# An antibody against the acidic, partly hydrophobic face of an acyl carrier protein

A surface that mixes negative charge with exposed hydrocarbon asks two things of a binder: the nonpolar groups need cover, and the polar groups beside them need partners to replace the water they lose. The acyl carrier protein from Rhodospirillaceae poses this problem where a helix, bearing both glutamates and hydrophobic side chains, runs into a largely polar loop.

The target sequence is: MSDVESKIYDIIVEKTNIDRAKLTREASLSELEISSLDFVEIVFAVEEEFDIEVPYNANTQDQDFKALGDIVGAVEKLVEERG

The starting antibody Fv is: VH: EVQLVESGGGLVQPGGSLRLSCAASGFTFSKAFMNWVRQAPGKGLEWVGEILTKRRKYTTHYAESVKGRFTISRDDSKNSLYLQMNSLKTEDTAVYYCARNLVGLYSLLEDVLKTNPWGQGTTVTVSS VL: DIVMTQTPLSLSVTPGQPASISCKSSQSIESGIGIIFLNWVLQKPGQSPQRLIYEASKRASGVPDRFSGSGSGTDFTLKISRVEAEDVGVYYCMQSLSYPTFGQGTKLEIK

This is the structural model for those sequences.
């Protein structure tokens, strides 16, 4: 488990009531039942943790997110590109 | 209380320039994405553009109808948003509103959802 | 650009009766995470716009429960279960999935 992945899961546990054991790259976002409010707060927390620019609309995003691994992978790429 | 107050509207000839201001209070201005939206007389609302935060390098985005003529800027130390309008056309005649966080995920922040994101408006008339 | 089309453009309603406004987008305004970027905005006579509905169906703070929104994909509806005199104004749907675009507006009047 990458350091980025572990920190993202810490943020999700902090912002939600989700059992950390359910947080895997394969976990379906719809099955995790994260509310839109919690999701937005998670994105904001991730931006602050990693000092990155997470896509905020369709004009800045070219990926459809279905599994937790899609989010983790996108953040890992942004952290790598940050330099 | 969140407040957005636009100013600087007035009468200007085609080809002229005008600078609008929006004074913000009641929220952390430096963390907000800011927008301009306009409404021509008797018409609907039209998004003009946005300016992002310092973290996002104050990046701007514009509607095609105003690209190259309008420039959005901000001064976080003064809690102020600006719209510089150059090469004005009669079709730019409108009430101009500033607004916070209208686009994408950041429009859904809890702080934003508790308040109305729209300012009071200032009128620009472009006429001979 | 995502085109937003409202119908009707004008409504005249007896107080206490329901009203319904349709909004159609030229493409889906739902993200892959299931967030629907459809908003309803009211502009009362002589006033600035105010937010009514976000995420297609969620009421903004202070909005009475007689307002409800529904829809998904490209088809959305705003309903007012019992129209009151204070509801007069122009209603806009707006998408915020990308740079915002607005419907033409629906003028609601009391008859």
């Amino acid at each position: 488990m990458s350091d980025v992945e572990s920190k993202i899961y810490d943020i999700i546990v902090e912002k939600t009531n989700i059992d950390r054991a359910k947080l895997t790259r394969e976990a379906s976002l719809s099955e995790l039942e994260i509310s839109s409010l919690d999701f937005v707060e998670i994105v904001f927390a991730v931006e602050e943790e990693f000092d990155i620019e997470v896509p905020y609309n369709a004009n800045t995003q070219d990926q459809d997110f279905k599994a937790l691994g899609d989010i983790v992978g996108a953040v890992e790429k942004l952290v790598e590109e940050r330099g | 209380e969140v407040q957005l107050v636009e100013s600087g509207g007035g009468l200007v000839q085609p080809g002229g320039s005008l600078r609008l201001s929006c004074a913000a209070s009641g929220f952390t201005f430096s963390k907000a994405f800011m927008n301009w939206v306009r409404q021509a007389p008797g018409k609907g609302l039209e998004w003009v553009g946005e300016i992002l935060t310092k973290r996002r390098k104050y990046t701007t985005h514009y509607a095609e109808s105003v690209k190259g003529r309008f420039t959005i800027s901000r001064d976080d130390s003064k809690n102020s948003l600006y719209l510089q309008m150059n090469s004005l056309k009669t079709e730019d005649t409108a009430v101009y509103y500033c607004a916070r966080n209208l686009v994408g995920l950041y429009s859904l922040l809890e702080d934003v959802l508790k308040t109305n994101p729209w300012g009071q408006g200032t009128t620009v008339t472009v006429s001979s | 650009d995502i085109v937003m089309t409202q119908t009707p453009l004008s409504l005249s309603v007896t107080p206490g009766q329901p009203a319904s406004i349709s909004c159609k987008s030229s493409q889906s305004i739902e993200s892959g995470i299931g967030i629907i970027f459809l908003n309803w905005v009211l502009q009362k006579p002589g006033q600035s716009p105010q937010r009514l509905i976000y995420e297609a169906s969620k009421r903004a703070s202070g909005v009475p429960d007689r307002f409800s929104g529904s829809g998904s994909g490209t088809d959305f509806t705003l309903k007012i279960s019992r129209v009151e005199a204070e509801d007069v104004g122009v209603y806009y749907c707006m998408q915020s999935l990308s740079y915002p675009t607005f419907g033409q507006g629906t003028k609601l009047e009391i008859k």

Numbering is sequential along each chain. Antibody residues are marked heavy or light, and the residues they contact belong to the target. At the start, heavy CDR3 spans the target's helix and loop, heavy CDR2 faces the acidic Glu47 and Asp51, and several heavy residues gather around target Tyr56. The light chain reaches target Ser36, Phe39, Ala58 and Asn59, among others.

Each mutant is compared with the template, the best design up to that point. All structures and effects of substitutions are inferred from computation, and none is measured.

## Light Ser31 to Arg

Light Ser31, in CDR1, has no lasting contact with the target. Its substitution by arginine is predicted to stabilize the complex, and the mutant becomes the template. The arginine forms a salt bridge with target Asp62, suggesting that a long cationic side chain reaches a charge that serine cannot. Elsewhere, heavy Arg55 gains a salt bridge with Glu47, which may contribute.

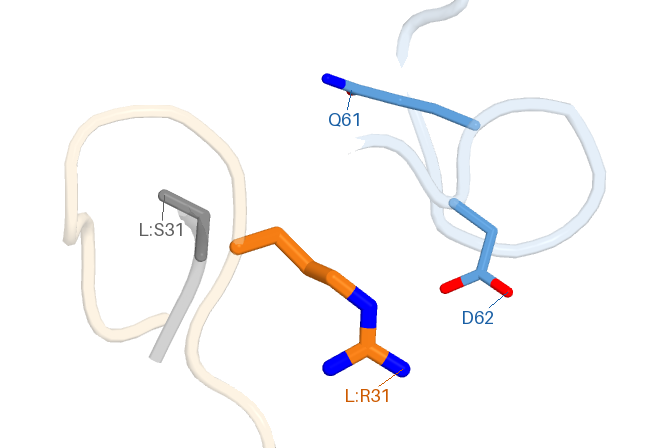
Light Ser31 to Arg, with the old side chain in gray, the new one in orange, and target Gln61 and Asp62 in blue. Each close-up shows one of several predicted models, with close polar atoms joined by dashes; the text follows the consensus of the predictions, so the two can differ.

## Heavy Leu105 to Thr

Heavy Leu105, in CDR3, rests against target Phe39, Val40 and Val43, while its backbone hydrogen-bonds to that of Tyr56. With threonine, the predicted effect is strongly negative, and leucine stays. No reliable bound arrangement emerges, so the new contacts are unknown. A shorter, more polar side chain probably covers this hydrophobic patch poorly.

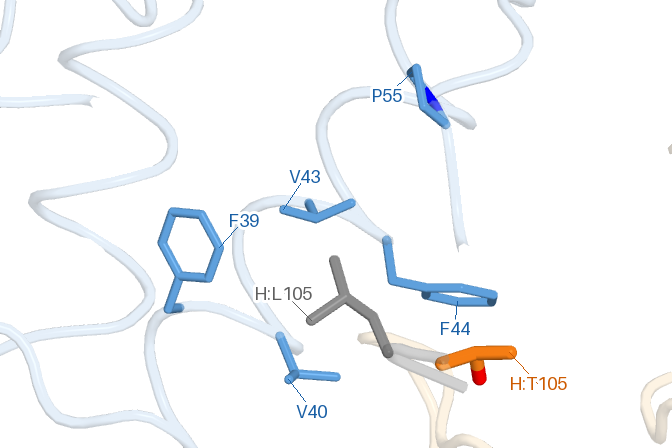
Heavy Leu105 to Thr, laid onto the template's pose, with target Phe39, Val40, Val43, Phe44 and Pro55.

## Heavy Arg55 to Val

In CDR2, heavy Arg55 forms salt bridges with target Glu47 and Asp51 and hydrogen-bonds to the backbone of Glu47 and Ile52. Valine is predicted to destabilize the complex and is not kept. It only grazes Glu53. The cost may come from the lost polar contacts, from a poor fit of the β-branched side chain in this loop, or from both.

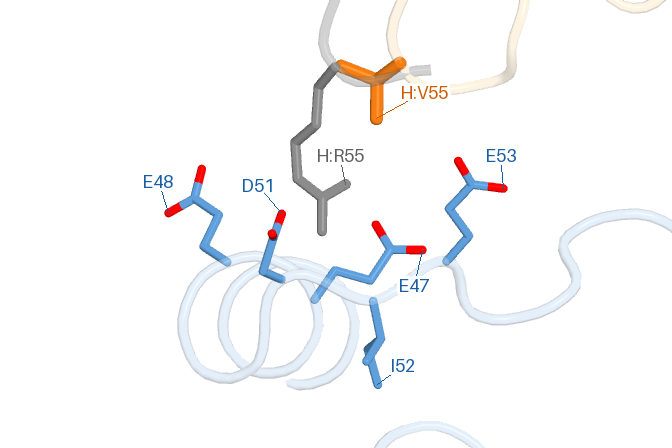
Heavy Arg55 to Val beside target Glu47, Asp51, Ile52 and Glu53.

## Heavy Gly104 to Met

Heavy Gly104, in CDR3, makes only glancing contact with target Tyr56. Methionine is predicted to destabilize the complex greatly, so the template stands. The new side chain does lie against Tyr56 and Asn57, but heavy Arg55 loses its salt bridge with Glu47. The added contact does not explain the result; perhaps the loop needs the compactness or backbone freedom of glycine.

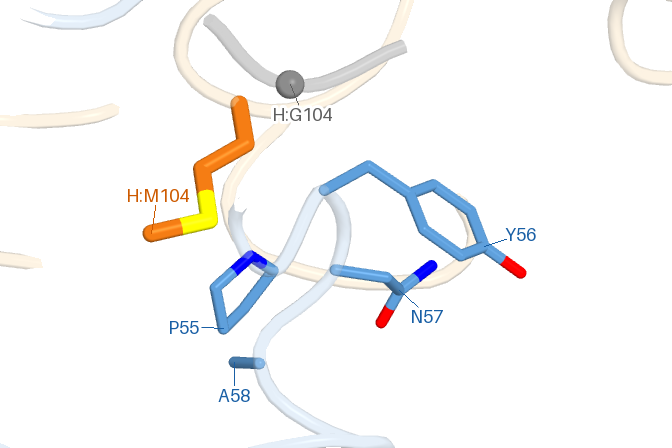
Heavy Gly104 to Met with the target loop from Pro55 to Ala58.

## Heavy Gly104 to Ile

The same glycine, at the edge of target Tyr56, now becomes isoleucine. The predicted effect is strongly negative, and glycine is retained. This mutant cannot be placed on the target with confidence. Branching next to the backbone restricts the shapes a loop can take, and may disturb the placement of neighboring heavy Leu105.

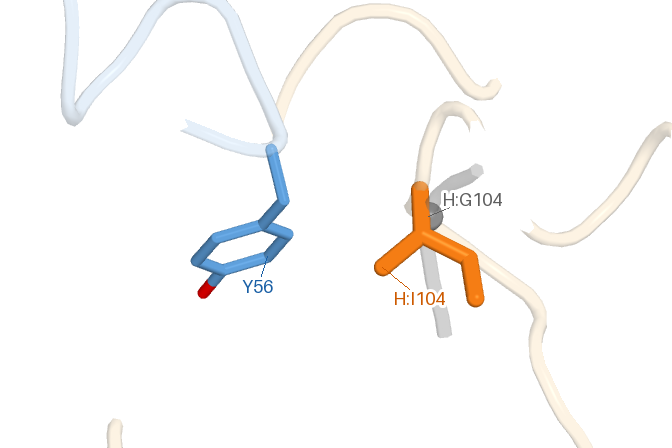
Heavy Gly104 to Ile next to target Tyr56.

## Light Gly32 to Tyr

Light Gly32, in CDR1, just brushes target Phe65. Tyrosine here is predicted to stabilize the complex and joins light Arg31 in the template. It lies against Phe39 and Phe65 and hydrogen-bonds to the backbone of Pro55, Tyr56 and Asn57. Tyrosine seems to suit this mixed surface by offering a ring to the nonpolar groups and a hydroxyl to the backbone. The gain comes even though heavy Arg55 loses its salt bridge with Glu47.

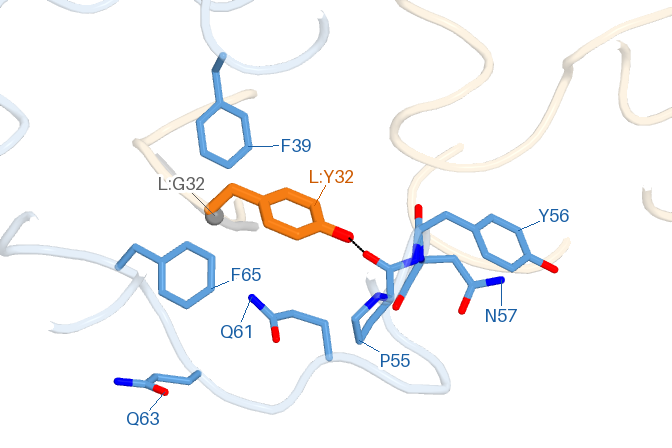
Light Gly32 to Tyr among target Phe39, Pro55, Tyr56, Asn57 and Phe65.

## Light Tyr99 to Trp

Light Tyr99, in CDR3, leans on target Asn59. Tryptophan leaves predicted stability about the same and is not adopted. The larger ring reaches Asn57 as well as Asn59, but covering more of these polar residues apparently earns little.

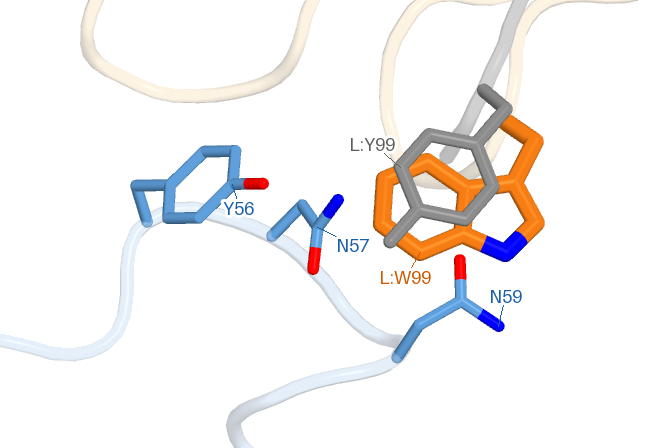
Light Tyr99 to Trp near target Tyr56, Asn57 and Asn59.

## Heavy Glu110 to Gly

Heavy Glu110, in CDR3, touches target Leu37 and lies close to the like charge of Glu41. The predicted effect of glycine is neutral, and the template is unchanged. Little contact with Leu37 remains, and heavy Leu108 and Leu109 lose touch with Val40 and Phe44, respectively. Relief from repulsion may be offset by looser packing along the helix.

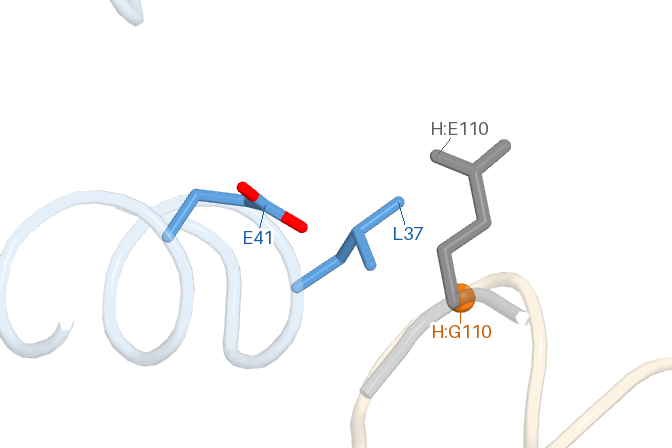
Heavy Glu110 to Gly with target Leu37 and Glu41.

## Heavy Arg55 to Ala

In the present template, heavy Arg55 has a salt bridge with target Asp51 and a hydrogen bond to the Glu47 backbone. Alanine makes no appreciable difference to the prediction, so arginine remains. Like valine, alanine merely skims Glu53, which implies that the arginine's contacts are dispensable here. Valine's penalty may reflect its shape, or the earlier template, in which arginine had more contacts to lose.

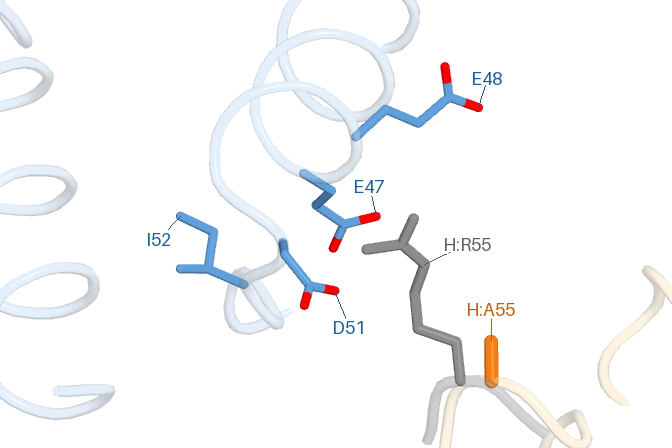
Heavy Arg55 to Ala beside target Glu47, Glu48, Asp51 and Ile52.

## Light Tyr32 to Trp

Light Tyr32 meets target Phe39 and Phe65 and bonds to the loop backbone from Pro55 to Asn57. With tryptophan the complex is predicted to be about as stable, and tyrosine stays. Tryptophan contacts both phenylalanines, Tyr56 and Asn57, and trades the earlier hydrogen bonds for a main-chain bond to Phe65. The aromatic packing common to both residues probably matters more than any particular hydrogen bond.

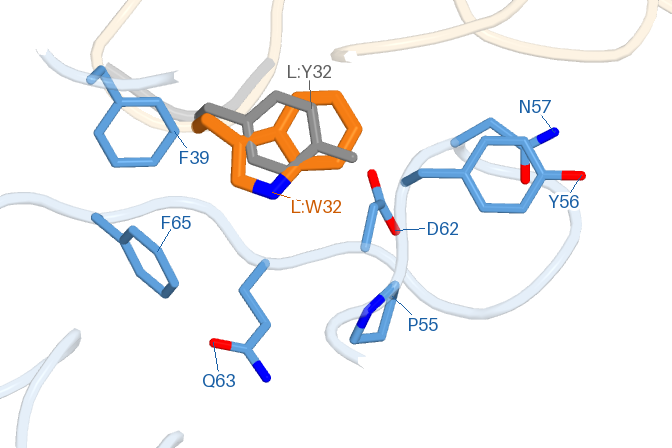
Light Tyr32 to Trp among target Phe39, Tyr56, Asn57 and Phe65.

## Light Tyr99 to Leu

Leucine next replaces the ring of light Tyr99, which sits against target Asn59. The predicted effect is negligible, and the substitution is set aside. Leucine makes no persistent target contact. Since neither enlarging nor removing the ring matters much, this side chain appears to contribute little.

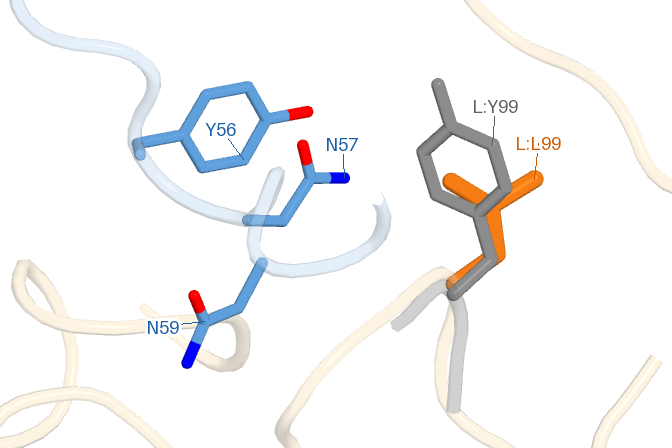
Light Tyr99 to Leu near target Tyr56, Asn57 and Asn59.

## Heavy Leu52 to Met

Heavy Leu52, in CDR2, is part of the wall around target Tyr56. Methionine is predicted neither to stabilize nor to destabilize the complex, and leucine is kept. The contact with Tyr56 survives, so a nonpolar side chain of similar size seems to serve equally well.

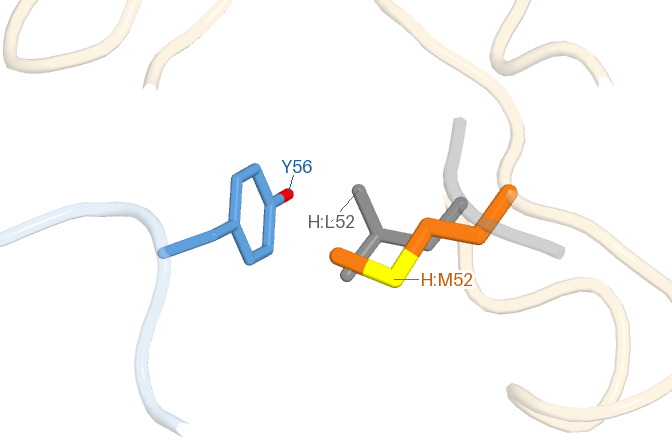
Heavy Leu52 to Met next to target Tyr56.

## Heavy Phe33 to His

Heavy Phe33 contacts target Tyr56 from CDR1. On substitution by histidine, predicted stability is essentially unchanged, and the template stands. Histidine also rests against Tyr56, suggesting that a smaller, more polar ring can supply the necessary surface.

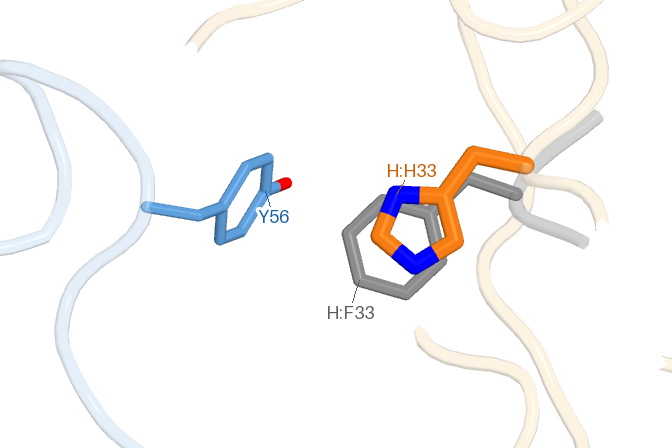
Heavy Phe33 to His next to target Tyr56.

## Light Ile33 to Leu

Light Ile33, in CDR1, nestles among target Leu29, Ile34 and Phe39. Its isomer leucine is predicted to destabilize the complex and is not carried forward. Leucine keeps Leu29 and Phe39 but misses Ile34. Next door, light Tyr32 loses Phe65 and exchanges its hydrogen bond to the Tyr56 backbone for a packing contact. With volume and hydrophobicity nearly constant, the position of the branch is the likely cause.

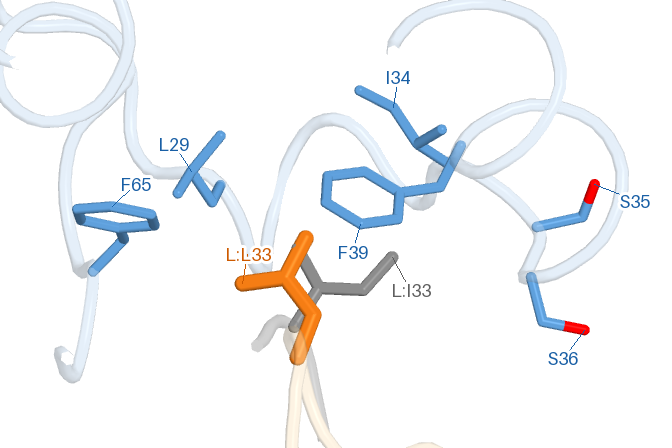
Light Ile33 to Leu with target Leu29, Ile34, Phe39 and Phe65.

## Light Ser98 to Tyr

Light Ser98, in CDR3, hydrogen-bonds to target Asn59. The predicted effect of tyrosine is positive, and this mutant becomes the template. The ring covers Ala58 and Asn59, while the backbone of light Tyr99 picks up a hydrogen bond to Asn59. The benefit plausibly comes from burying more surface while the asparagine still has a polar partner.

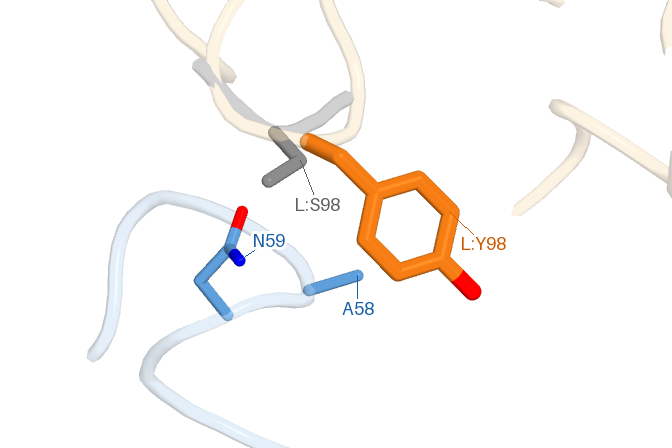
Light Ser98 to Tyr beside target Ala58 and Asn59.

## Heavy Gly104 to Tyr

In this template, heavy Gly104 lies just within reach of target Tyr56 and Asn57. Tyrosine is predicted to destabilize the complex, so glycine stays. The ring contacts both residues, but heavy Glu50 loses its hydrogen bond and packing with Tyr56, and heavy Arg55 its bond to the Ile52 backbone. Flexible, branched and aromatic replacements all fare poorly, which suggests that bulk here disturbs the surrounding interface.

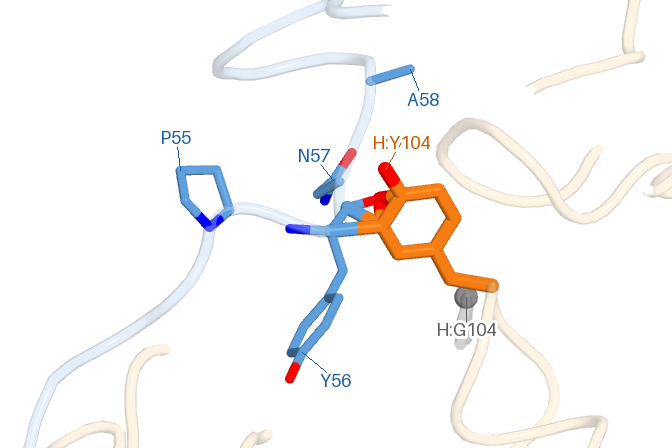
Heavy Gly104 to Tyr with the target loop from Pro55 to Ala58.

## Heavy Leu109 to Gln

Heavy Leu109, in CDR3, touches target Val40. Glutamine has little predicted effect and is not adopted. It lies against Phe44 instead, and one contact on the helix may compensate for the other.

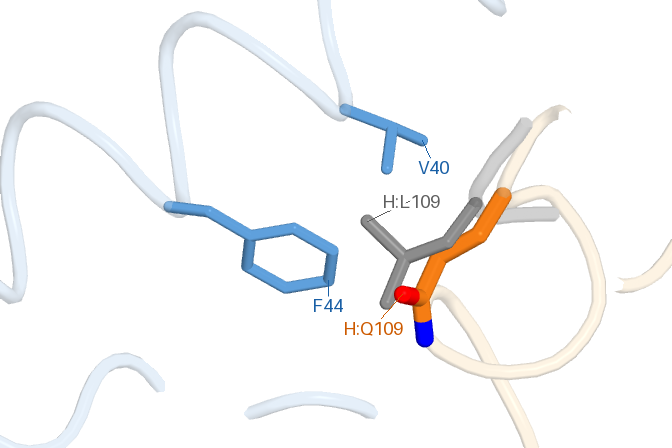
Heavy Leu109 to Gln near target Val40 and Phe44.

## The resulting design

The best design carries light Ser31 to Arg, light Gly32 to Tyr and light Ser98 to Tyr, with the heavy chain unaltered. Together, these substitutions are predicted to stabilize the complex greatly relative to the start, and the interface is modelled with confidence.

Its sequence is: VH: EVQLVESGGGLVQPGGSLRLSCAASGFTFSKAFMNWVRQAPGKGLEWVGEILTKRRKYTTHYAESVKGRFTISRDDSKNSLYLQMNSLKTEDTAVYYCARNLVGLYSLLEDVLKTNPWGQGTTVTVSS VL: DIVMTQTPLSLSVTPGQPASISCKSSQSIERYIGIIFLNWVLQKPGQSPQRLIYEASKRASGVPDRFSGSGSGTDFTLKISRVEAEDVGVYYCMQSLYYPTFGQGTKLEIK

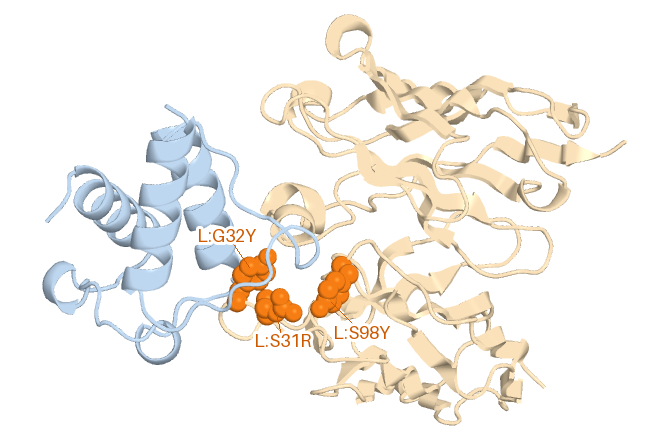
The final complex, with the target in pale blue, the antibody in pale orange, and side chains that differ from the start as orange spheres.

## What this target wants from a binder

The predictions favor well-fitted hydrophobic side chains around target Phe39. Leucine suits heavy 105, over the helix, and isoleucine suits light 33, beside target Leu29 and Ile34. An aromatic residue at light 32, either tyrosine or tryptophan, extends this cover, and tyrosine at light 98 adds more over target Ala58 and Asn59. Around target Tyr56, they favor glycine at heavy 104, while heavy 33 and 52 accept the similar side chains tried. Heavy Glu50, Arg56 and Tyr106 supply polar contacts to target Tyr56 or Glu47, though no mutant tests them directly.

Charge has a less consistent role than the acidic surface suggests. Arginine is favored at light 31, although its salt bridge with target Asp62 is not among the contacts of the final model. Heavy Arg55 can give way to alanine, and removing the charge of heavy Glu110 brings no predicted gain. Light 99 and heavy 109 are also tolerant.

The predictions disfavor a bulky residue at heavy 104, threonine at heavy 105, leucine at light 33 and, in the template tested, valine at heavy 55. They favor adding aromatic surface where the light chain has room for it, while preserving the fit of heavy Gly104 and Leu105.